# Variants of an antibody Fv against integration host factor subunit alpha

The target is integration host factor subunit alpha from Marinomonas sp.

Target sequence: MGSLTKADLAENLVDSIGLSKKDAKDLVEGFFDVVRSSLIERQQVKLSGFGNFEVREKSQRPGRNPKTGEEIPITARTVVTFRPGQKLKSKVEDYMQE

Starting Fv, numbered sequentially along each chain: VH: QVQLQESGPGLVKPSETLSLTCTVSGFSVAGNLLHWVRQAPGKGLEWLGVILGGLIDHYNTPFTSRLTISVDTSKNQFSLKLSSVTAADTAVYYCARRRQKPLDHWGQGTLVTVSS VL: EIVLTQSPDFQSVTPKEKVTITCRASQSVGSKLHWYQQKPDQSPKLLIKHASTLESGIPSRFSGSGSGTDFTLTINSLEAEDAATYYCQQSNLGVTTFGQGTKLEIK

In silico complex, binder last:
């Protein structure tokens, strides 16, 4: 069991295209540096053929305790979301239909 | 033997698009973090943006509406287009490669003058 | 946005003296701060990476120190060829930024 990690991505780059371990790690970190920068500055992160990352500001909304009727607001927050593109969705669906 | 070399017109008219190309050798534009930096005469260094192999890019905030960086992997080149230029865009333009966080290799720079 | 402020903007120095240039970041950048030398009509050259690591081929009279927000470049016996403009650069948060530069001239 396990999840795909940045270390695994770097190892895959070593194995697939022959980067040194140092260069592979640097490349993976650099990719995420750019993603993080864009999200912090609210620039769009579009990965062609894959999907988009967006930052959304969720406003405070009314809420209610169903037992007491007491108003309990849903707090405002910043959310990072990923929206898969159509090509990615299609590829994931095709693989599962085997 | 990593090398980067800027090329393009040295003179651009106001309101037109500045277009430069960086030709690289000793490494592939695919899979490398590639930057544009400029320096107005007598001024300091100004970072413009970065691209990773045509996959993702990020631009310095003042330039997000005017700047496009792109990659041509078949020619091992990456390019800068800066639209709607004014005299304030007169500068030496450098391409550079990021390695281990700093920009370890730079082109020699090319002066672009924006003048009618 | 992280702003890097260098001090001094300009310094006239005598050969063989010790020179100290500072760079202050508006937010912590950890050790992700780098130093460049730019001689007239040349492209910048990397001197120090990660605050204190000397780039290969750079003379040992150059050294760097600091972390967080306060960083120092030191030249421990200035040579005439060290007359140049020096820039710090941060690479911690997504946009990379440069300090405004410090120009060293030889008296």
């Amino acid at each position: 069991m396990g999840s795909l990690t940045k270390a695994d991505l770097a190892e895959n780059l070593v194995d697939s295209i022959g980067l040194s371990k140092k260069d592979a790690k640097d490349l993976v970190e650099g990719f995420f540096d750019v993603v993080r920068s864009s999200l912090i500055e609210r620039q769009q992160v579009k990965l062609s053929g894959f999907g988009n990352f967006e930052v959304r500001e969720k406003s405070q909304r009314p809420g209610r305790n169903p037992k007491t009727g007491e108003e309990i607001p849903i707090t405002a927050r910043t959310v990072v979301t990923f929206r898969p593109g159509q090509k990615l969705k299609s590829k994931v669906e095709d693989y599962m239909q085997e | 033997q990593v090398q980067l070399q800027e090329s393009g017109p040295g003179l651009v008219k106001p309101s037109e698009t500045l277009s430069l190309t960086c030709t690289v050798s000793g490494f592939s534009v695919a899979g490398n973090l590639l930057h544009w930096v400029r320096q107005a005469p007598g001024k300091g260094l100004e970072w413009l943006g970065v691209i990773l192999g045509g996959l993702i890019d990020h631009y310095n905030t003042p330039f997000t509406s005017r700047l496009t960086i792109s990659v041509d992997t078949s020619k091992n080149q990456f390019s800068l287009k800066l639209s709607s230029v004014t005299a304030a865009d007169t500068a030496v333009y450098y391409c550079a490669r990021r390695r281990q966080k700093p920009l370890d290799h730079w082109g020699q720079g090319t002066l672009v003058t924006v003048s009618s | 946005e992280i702003v890097l402020t260098q001090s001094p903007d300009f310094q006239s120095v005598t050969p063989k003296e010790k020179v100290t240039i500072t760079c202050r970041a508006s937010q912590s950048v950890g050790s992700k701060l780098h130093w460049y030398q730019q001689k007239p009509d040349q492209s910048p050259k990397l001197l120090i990476k990660h605050a204190s690591t000397l780039e290969s081929g750079i003379p040992s009279r150059f050294s760097g120190s600091g972390s967080g927000t306060d960083f120092t470049l030191t030249i421990n016996s200035l040579e005439a060829e060290d007359a140049a403009t020096y820039y710090c650069q941060q690479s911690n948060l997504g946009v990379t930024t440069f300090g405004q530069g410090t120009k060293l001239e030889i008296k």

All structures here are predicted, and each mutation's effect comes from comparing computed interfaces rather than from measurement.

1. With heavy G31F, the predicted affinity for the target rises sharply. The glycine in CDR-H1 only grazes target L27, whereas the phenylalanine packs against target I17. Light V95 loses its packing on target E41, but covering a hydrophobic patch that glycine leaves open probably outweighs this. The mutation is carried forward.

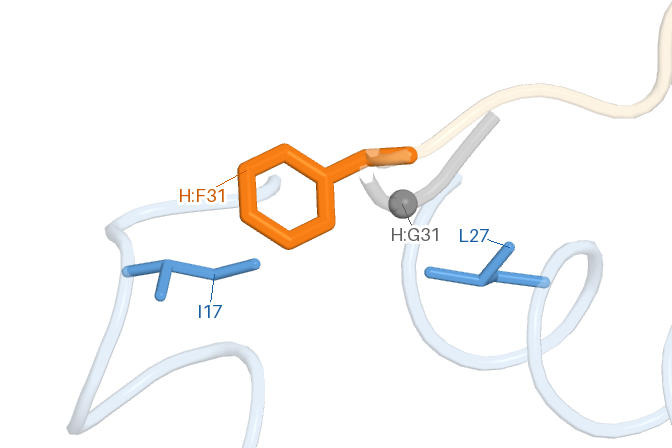
Heavy G31F beside target I17 and L27, with the old side chain in gray, the new one in orange and target residues in blue. In every panel, a dashed line is a polar contact in that particular model; the description keeps to bonds found in a majority of the models.

2. Heavy L55Y weakens the modelled binding relative to the best design so far. This CDR-H2 leucine rests on target F31 and L47, while tyrosine only skims target K46 and L47. The larger, polar-tipped ring seems a poor fit for that nonpolar surface, and a new backbone hydrogen bond from light L93 to target S37 does not compensate. Leucine stays.

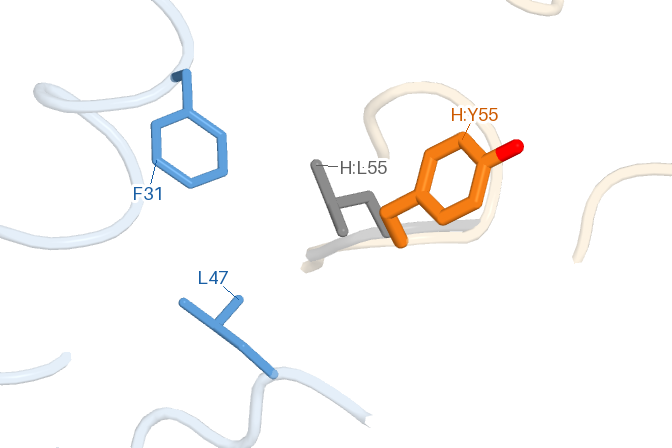
Heavy L55Y with target F31 and L47.

3. The heavy I56A variant is predicted to be far less able to bind, and is dropped. Isoleucine at this CDR-H2 position contacts target F31, V34 and L47; alanine no longer reaches L47. Neighbouring heavy L55 loses its packing too, and heavy R98 loses its salt bridge to target D26. New contacts form with target L27 and S38, but they apparently cannot replace a well-filled hydrophobic cluster.

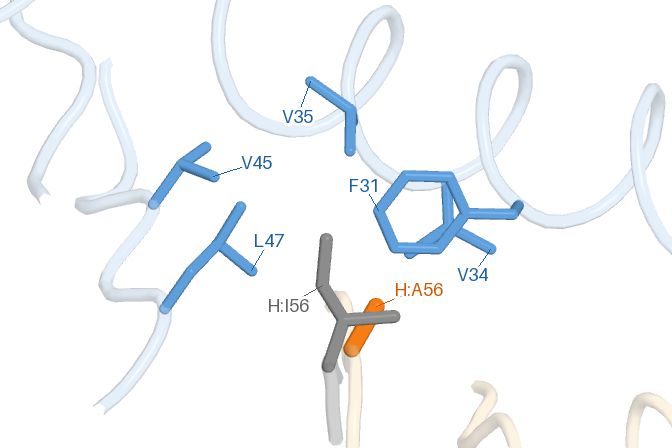
Heavy I56A with target F31, V34, V35, V45 and L47.

4. Putting heavy Q100D into the best design so far leaves its predicted grip about the same. The CDR-H3 glutamine lies against target K22 and D26 and makes a backbone hydrogen bond to the latter. Aspartate keeps that bond, but gives up the packing and brings a negative charge close to target D26. This tolerance suggests that the side chain contributes little. Glutamine is retained.

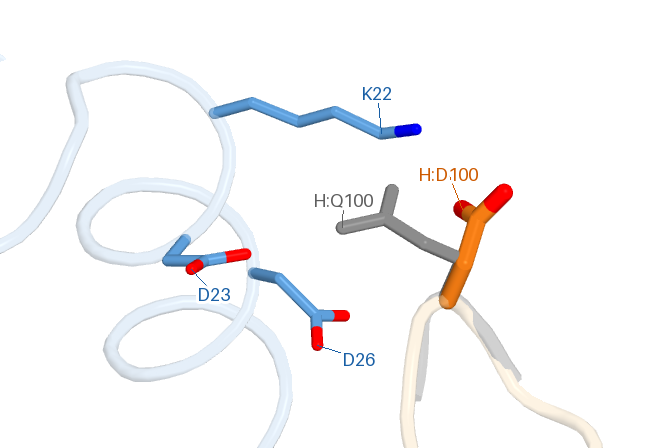
Heavy Q100D with target K22, D23 and D26.

5. Following heavy Y59N, the Fv is expected to bind about as tightly as the best design so far. The CDR-H2 tyrosine makes a backbone hydrogen bond to target Q43, whereas asparagine only brushes target E41 and Q43. Heavy L55 loses its packing, while framework residue heavy T64 gains a hydrogen bond to target Q43, which may partly compensate. The mutation is not kept.

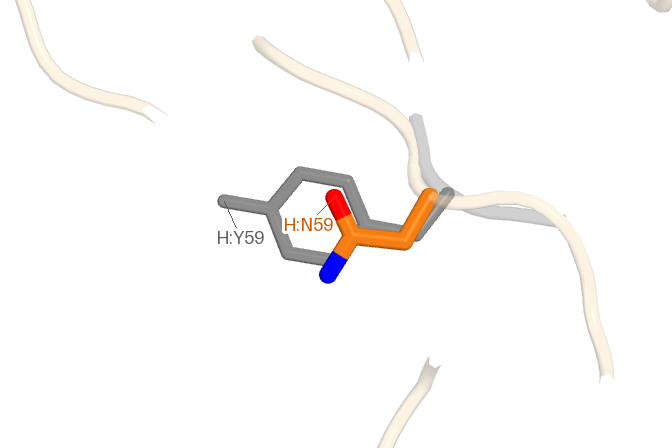
Heavy Y59N, with no target residue near enough to be drawn.

6. With heavy H58A, the computed affinity stays roughly where it was. The CDR-H2 histidine packs against target S37, S38, E41 and Q43 and hydrogen-bonds to S38, E41 and Q43, yet alanine hardly reaches target V34 and S38. Perhaps those bonds only just repay the cost of stripping water from the polar groups. New backbone hydrogen bonds from light E1 and L93 to target E41 and S37, respectively, may also help. The variant is set aside.

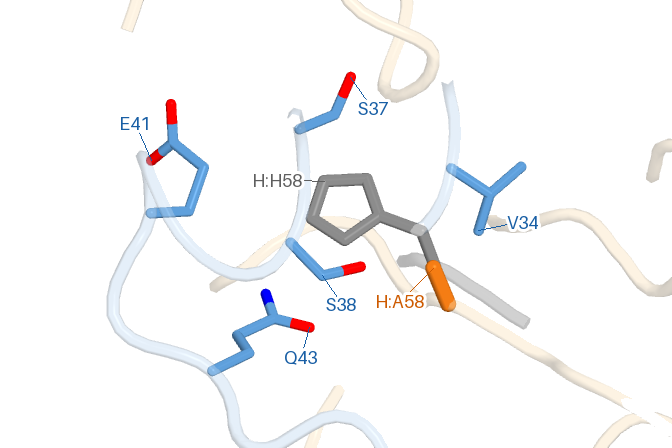
Heavy H58A with target V34, S37, S38, E41 and Q43.

7. Heavy I56V/light G94A leaves predicted binding essentially as it is. Valine holds on to target F31 and V34 but loses L47, and heavy L55 again loses its packing. In CDR-L3, alanine preserves the glycine's backbone hydrogen bond to target S37 and adds packing on target D33 and V34. A loss on the heavy chain may cancel a gain on the light, or both effects may be small. The pair is not adopted.

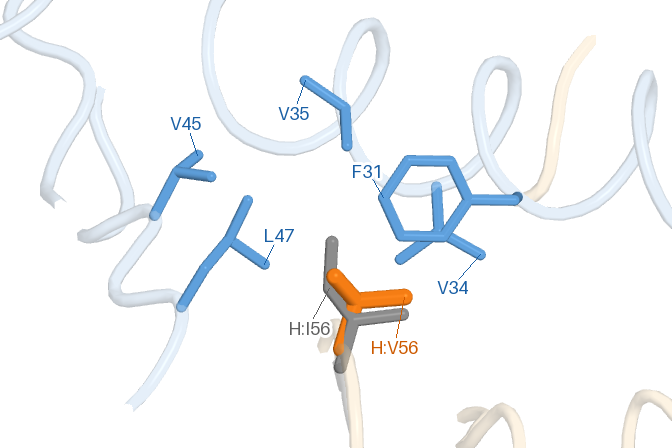
Heavy I56V with target F31, V34, V35, V45 and L47.

8. The light L93W variant is predicted to bind about as well as the best design so far. The CDR-L3 leucine sits against target I40, and tryptophan lies against target R36 instead, while heavy L55 and H58 shed some contacts. The large ring seems to trade one surface for another without net benefit, and leucine remains.

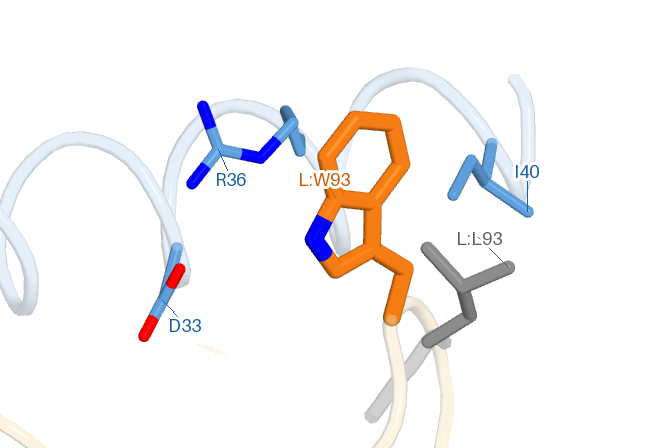
Light L93W with target D33, R36 and I40.

9. Introducing light L93Y leaves the modelled grip about unchanged. Tyrosine gives up the leucine's packing on target I40 and only grazes target S37. Elsewhere, light V95 regains its packing on target E41 and heavy R98 loses its bridge to target D26. The contact with target I40 thus looks dispensable. Tyrosine is not carried forward.

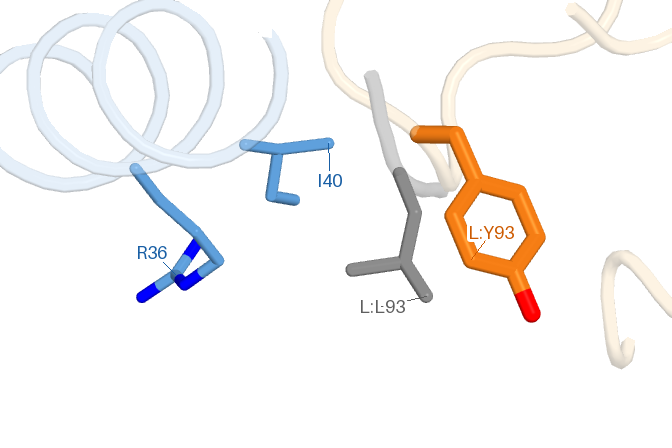
Light L93Y with target R36 and I40.

10. Following heavy L55I, the Fv is expected to bind about as tightly as before. Isoleucine keeps the leucine's contact with target F31 but not with target L47. Since tyrosine fared worse, the position seems to prefer a medium-sized aliphatic side chain, with some latitude in its branching. Leucine is retained.

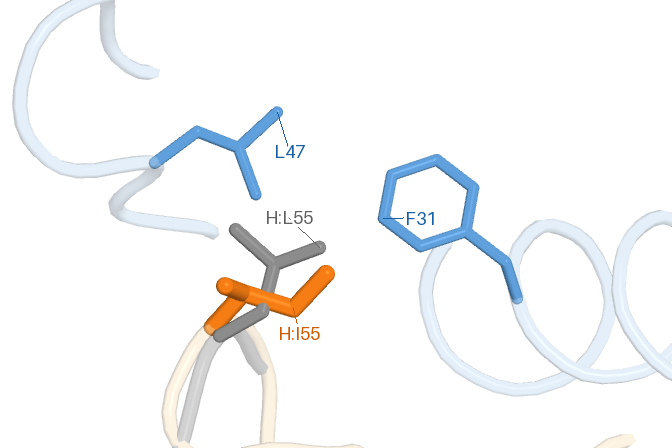
Heavy L55I with target F31 and L47.

11. With heavy F31L, the predicted affinity holds roughly steady. Leucine packs on target I17 as phenylalanine does, which suggests that the advantage over glycine comes from hydrophobic bulk and does not require an aromatic ring. The best design so far keeps phenylalanine.

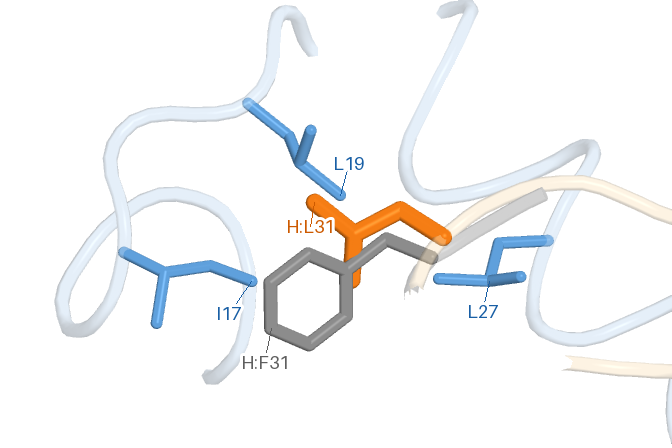
Heavy F31L with target I17, L19 and L27.

12. Light G94A/V95H strengthens the modelled binding. Alanine again adds packing on target D33 and V34 while keeping the backbone hydrogen bond to target S37. Where valine scarcely reaches target E41, histidine packs against it, hydrogen-bonds to it and adds a backbone hydrogen bond to target S37. A methyl group plausibly fills a gap, and a hydrogen-bond donor suits a carboxylate, but neither mutation is tested alone, so the credit goes to the pair. Both are carried forward.

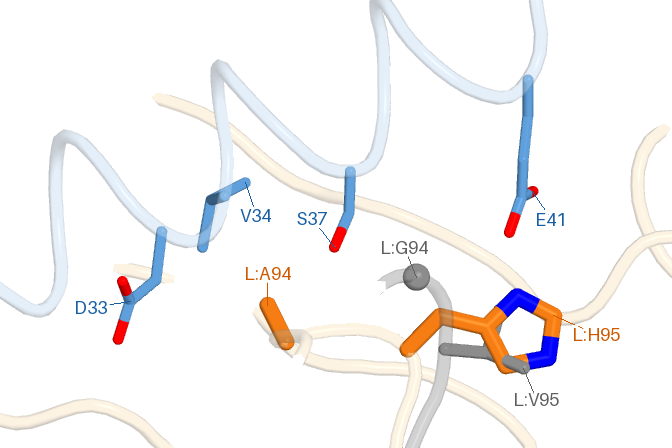
Light G94A/V95H with target D33, V34, S37 and E41, the old binder superimposed on the new pose.

13. The heavy H58F variant is predicted to be slightly better able to bind, and becomes the best design so far. Phenylalanine covers target S37, S38, E41 and Q43 as histidine does, but without the hydrogen bonds; light H95 also loses its backbone bond to target S37. Together with the neutral alanine variant, this suggests that polar bonds from heavy position 58 bring little net benefit. The phenyl ring may offer similar packing at a lower desolvation cost.

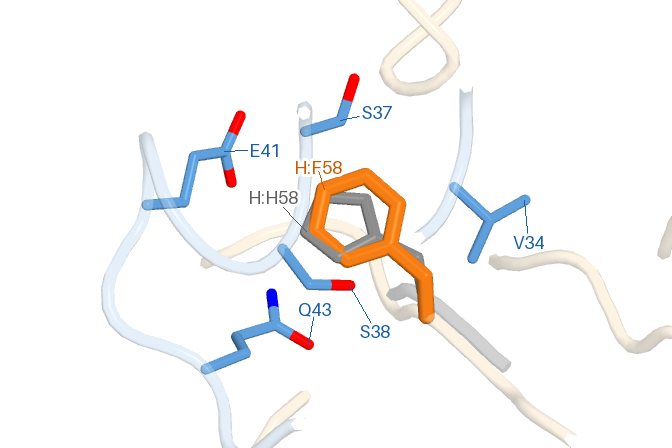
Heavy H58F with target V34, S37, S38, E41 and Q43.

14. Adding heavy R98L/R99N to the best design so far greatly loosens its predicted grip. In CDR-H3, heavy R98 forms salt bridges with target D26 and D33, and heavy R99 with target D23. Neither replacement makes a stable contact, and heavy I56, Y59 and T64 lose contacts as well. Removing positive charge opposite this acidic helical surface is the likely cause, though the share due to each arginine is unknown. Both arginines stay.

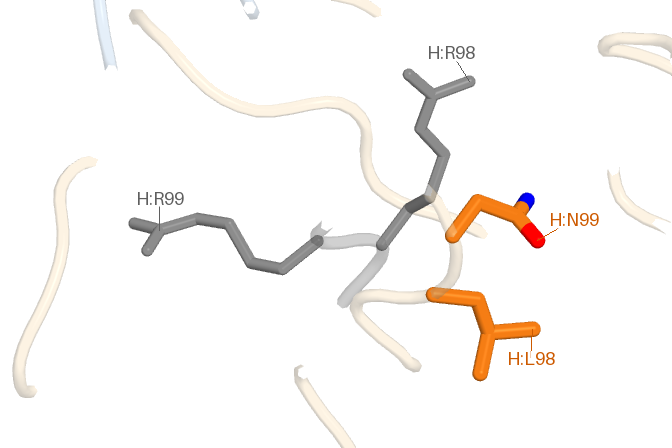
Heavy R98L/R99N, with the old binder superimposed on the new pose and no target residue near enough to be drawn.

15. Following light L93M, the Fv is expected to bind about as tightly as before. In the best design so far, the leucine only brushes target S37 and I40. The flexible methionine packs against both, while heavy I56 loses its contact with target V35. As with the aromatic substitutions, the side chain here seems to matter little, and the mutation is not kept.

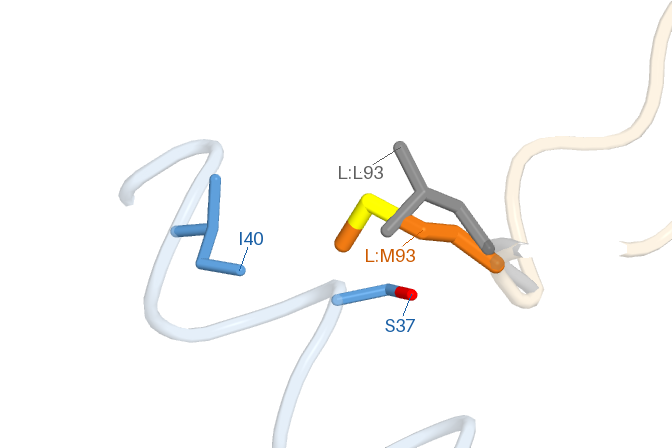
Light L93M with target S37 and I40.

16. With heavy V50I/K101N, the computed affinity stays about where it was. In CDR-H2, isoleucine packs on target V34, which valine only grazes. In CDR-H3, asparagine forfeits the lysine's salt bridge to target D33 and merely skims target D26, to which heavy R98 also loses its bridge. Extra packing may offset the weaker charge pairing, but the effects cannot be separated. Neither mutation is adopted.

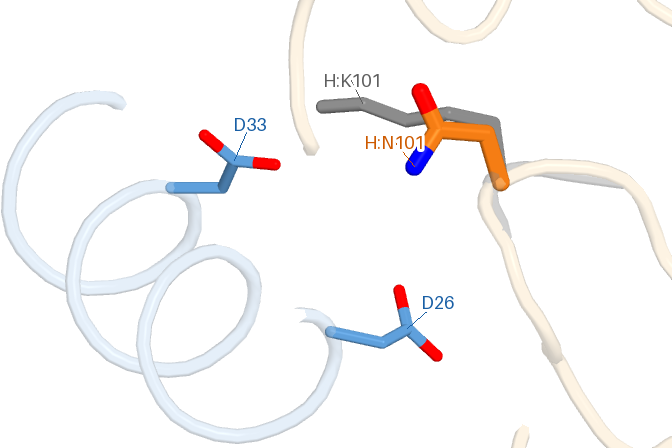
Heavy K101N with target D26 and D33.

17. Placing light H95Y in the best design so far leaves its predicted grip essentially unchanged. Tyrosine loses the histidine's hydrogen bond and packing with target E41, but restores the backbone hydrogen bond to target S37. These may balance, and the side-chain bond to target E41 does not look essential. Histidine stays.

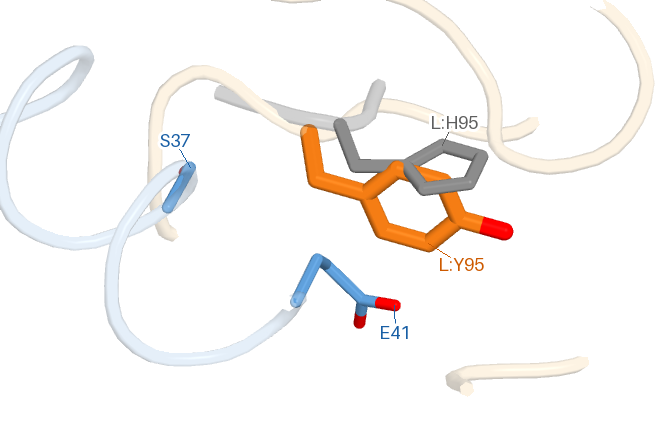
Light H95Y with target S37 and E41.

The best design overall carries heavy G31F/H58F and light G94A/V95H. It is predicted to bind far better than the starting Fv, with moderate confidence in the modelled interface.

Final Fv: VH: QVQLQESGPGLVKPSETLSLTCTVSGFSVAFNLLHWVRQAPGKGLEWLGVILGGLIDFYNTPFTSRLTISVDTSKNQFSLKLSSVTAADTAVYYCARRRQKPLDHWGQGTLVTVSS VL: EIVLTQSPDFQSVTPKEKVTITCRASQSVGSKLHWYQQKPDQSPKLLIKHASTLESGIPSRFSGSGSGTDFTLTINSLEAEDAATYYCQQSNLAHTTFGQGTKLEIK

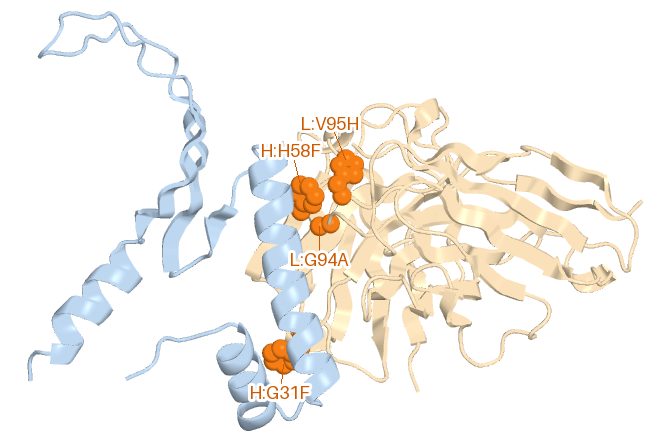
The final complex, with the target in pale blue, the binder in pale orange and side chains that differ from the start as orange spheres.

The predictions favor a binder that covers the target's hydrophobic surface and matches the acidic residues beside it. That means a substantial hydrophobic side chain, phenylalanine or leucine, at heavy 31 against target I17; leucine or isoleucine at heavy 55 against target F31; and isoleucine at heavy 56 against target F31 and V34. Heavy R98 and R99 supply positive charge opposite target D23, D26 and D33.

Smaller predicted gains come from pairing light A94 with H95 along target D33 to E41, where tyrosine can stand in for the histidine, and from a nonpolar ring at heavy 58. Light 93 and heavy 59 and 100 tolerate the substitutions tried. The changes to avoid are leaving heavy 31 as glycine, putting tyrosine at heavy 55, cutting heavy 56 back to alanine, and removing both CDR-H3 arginines together.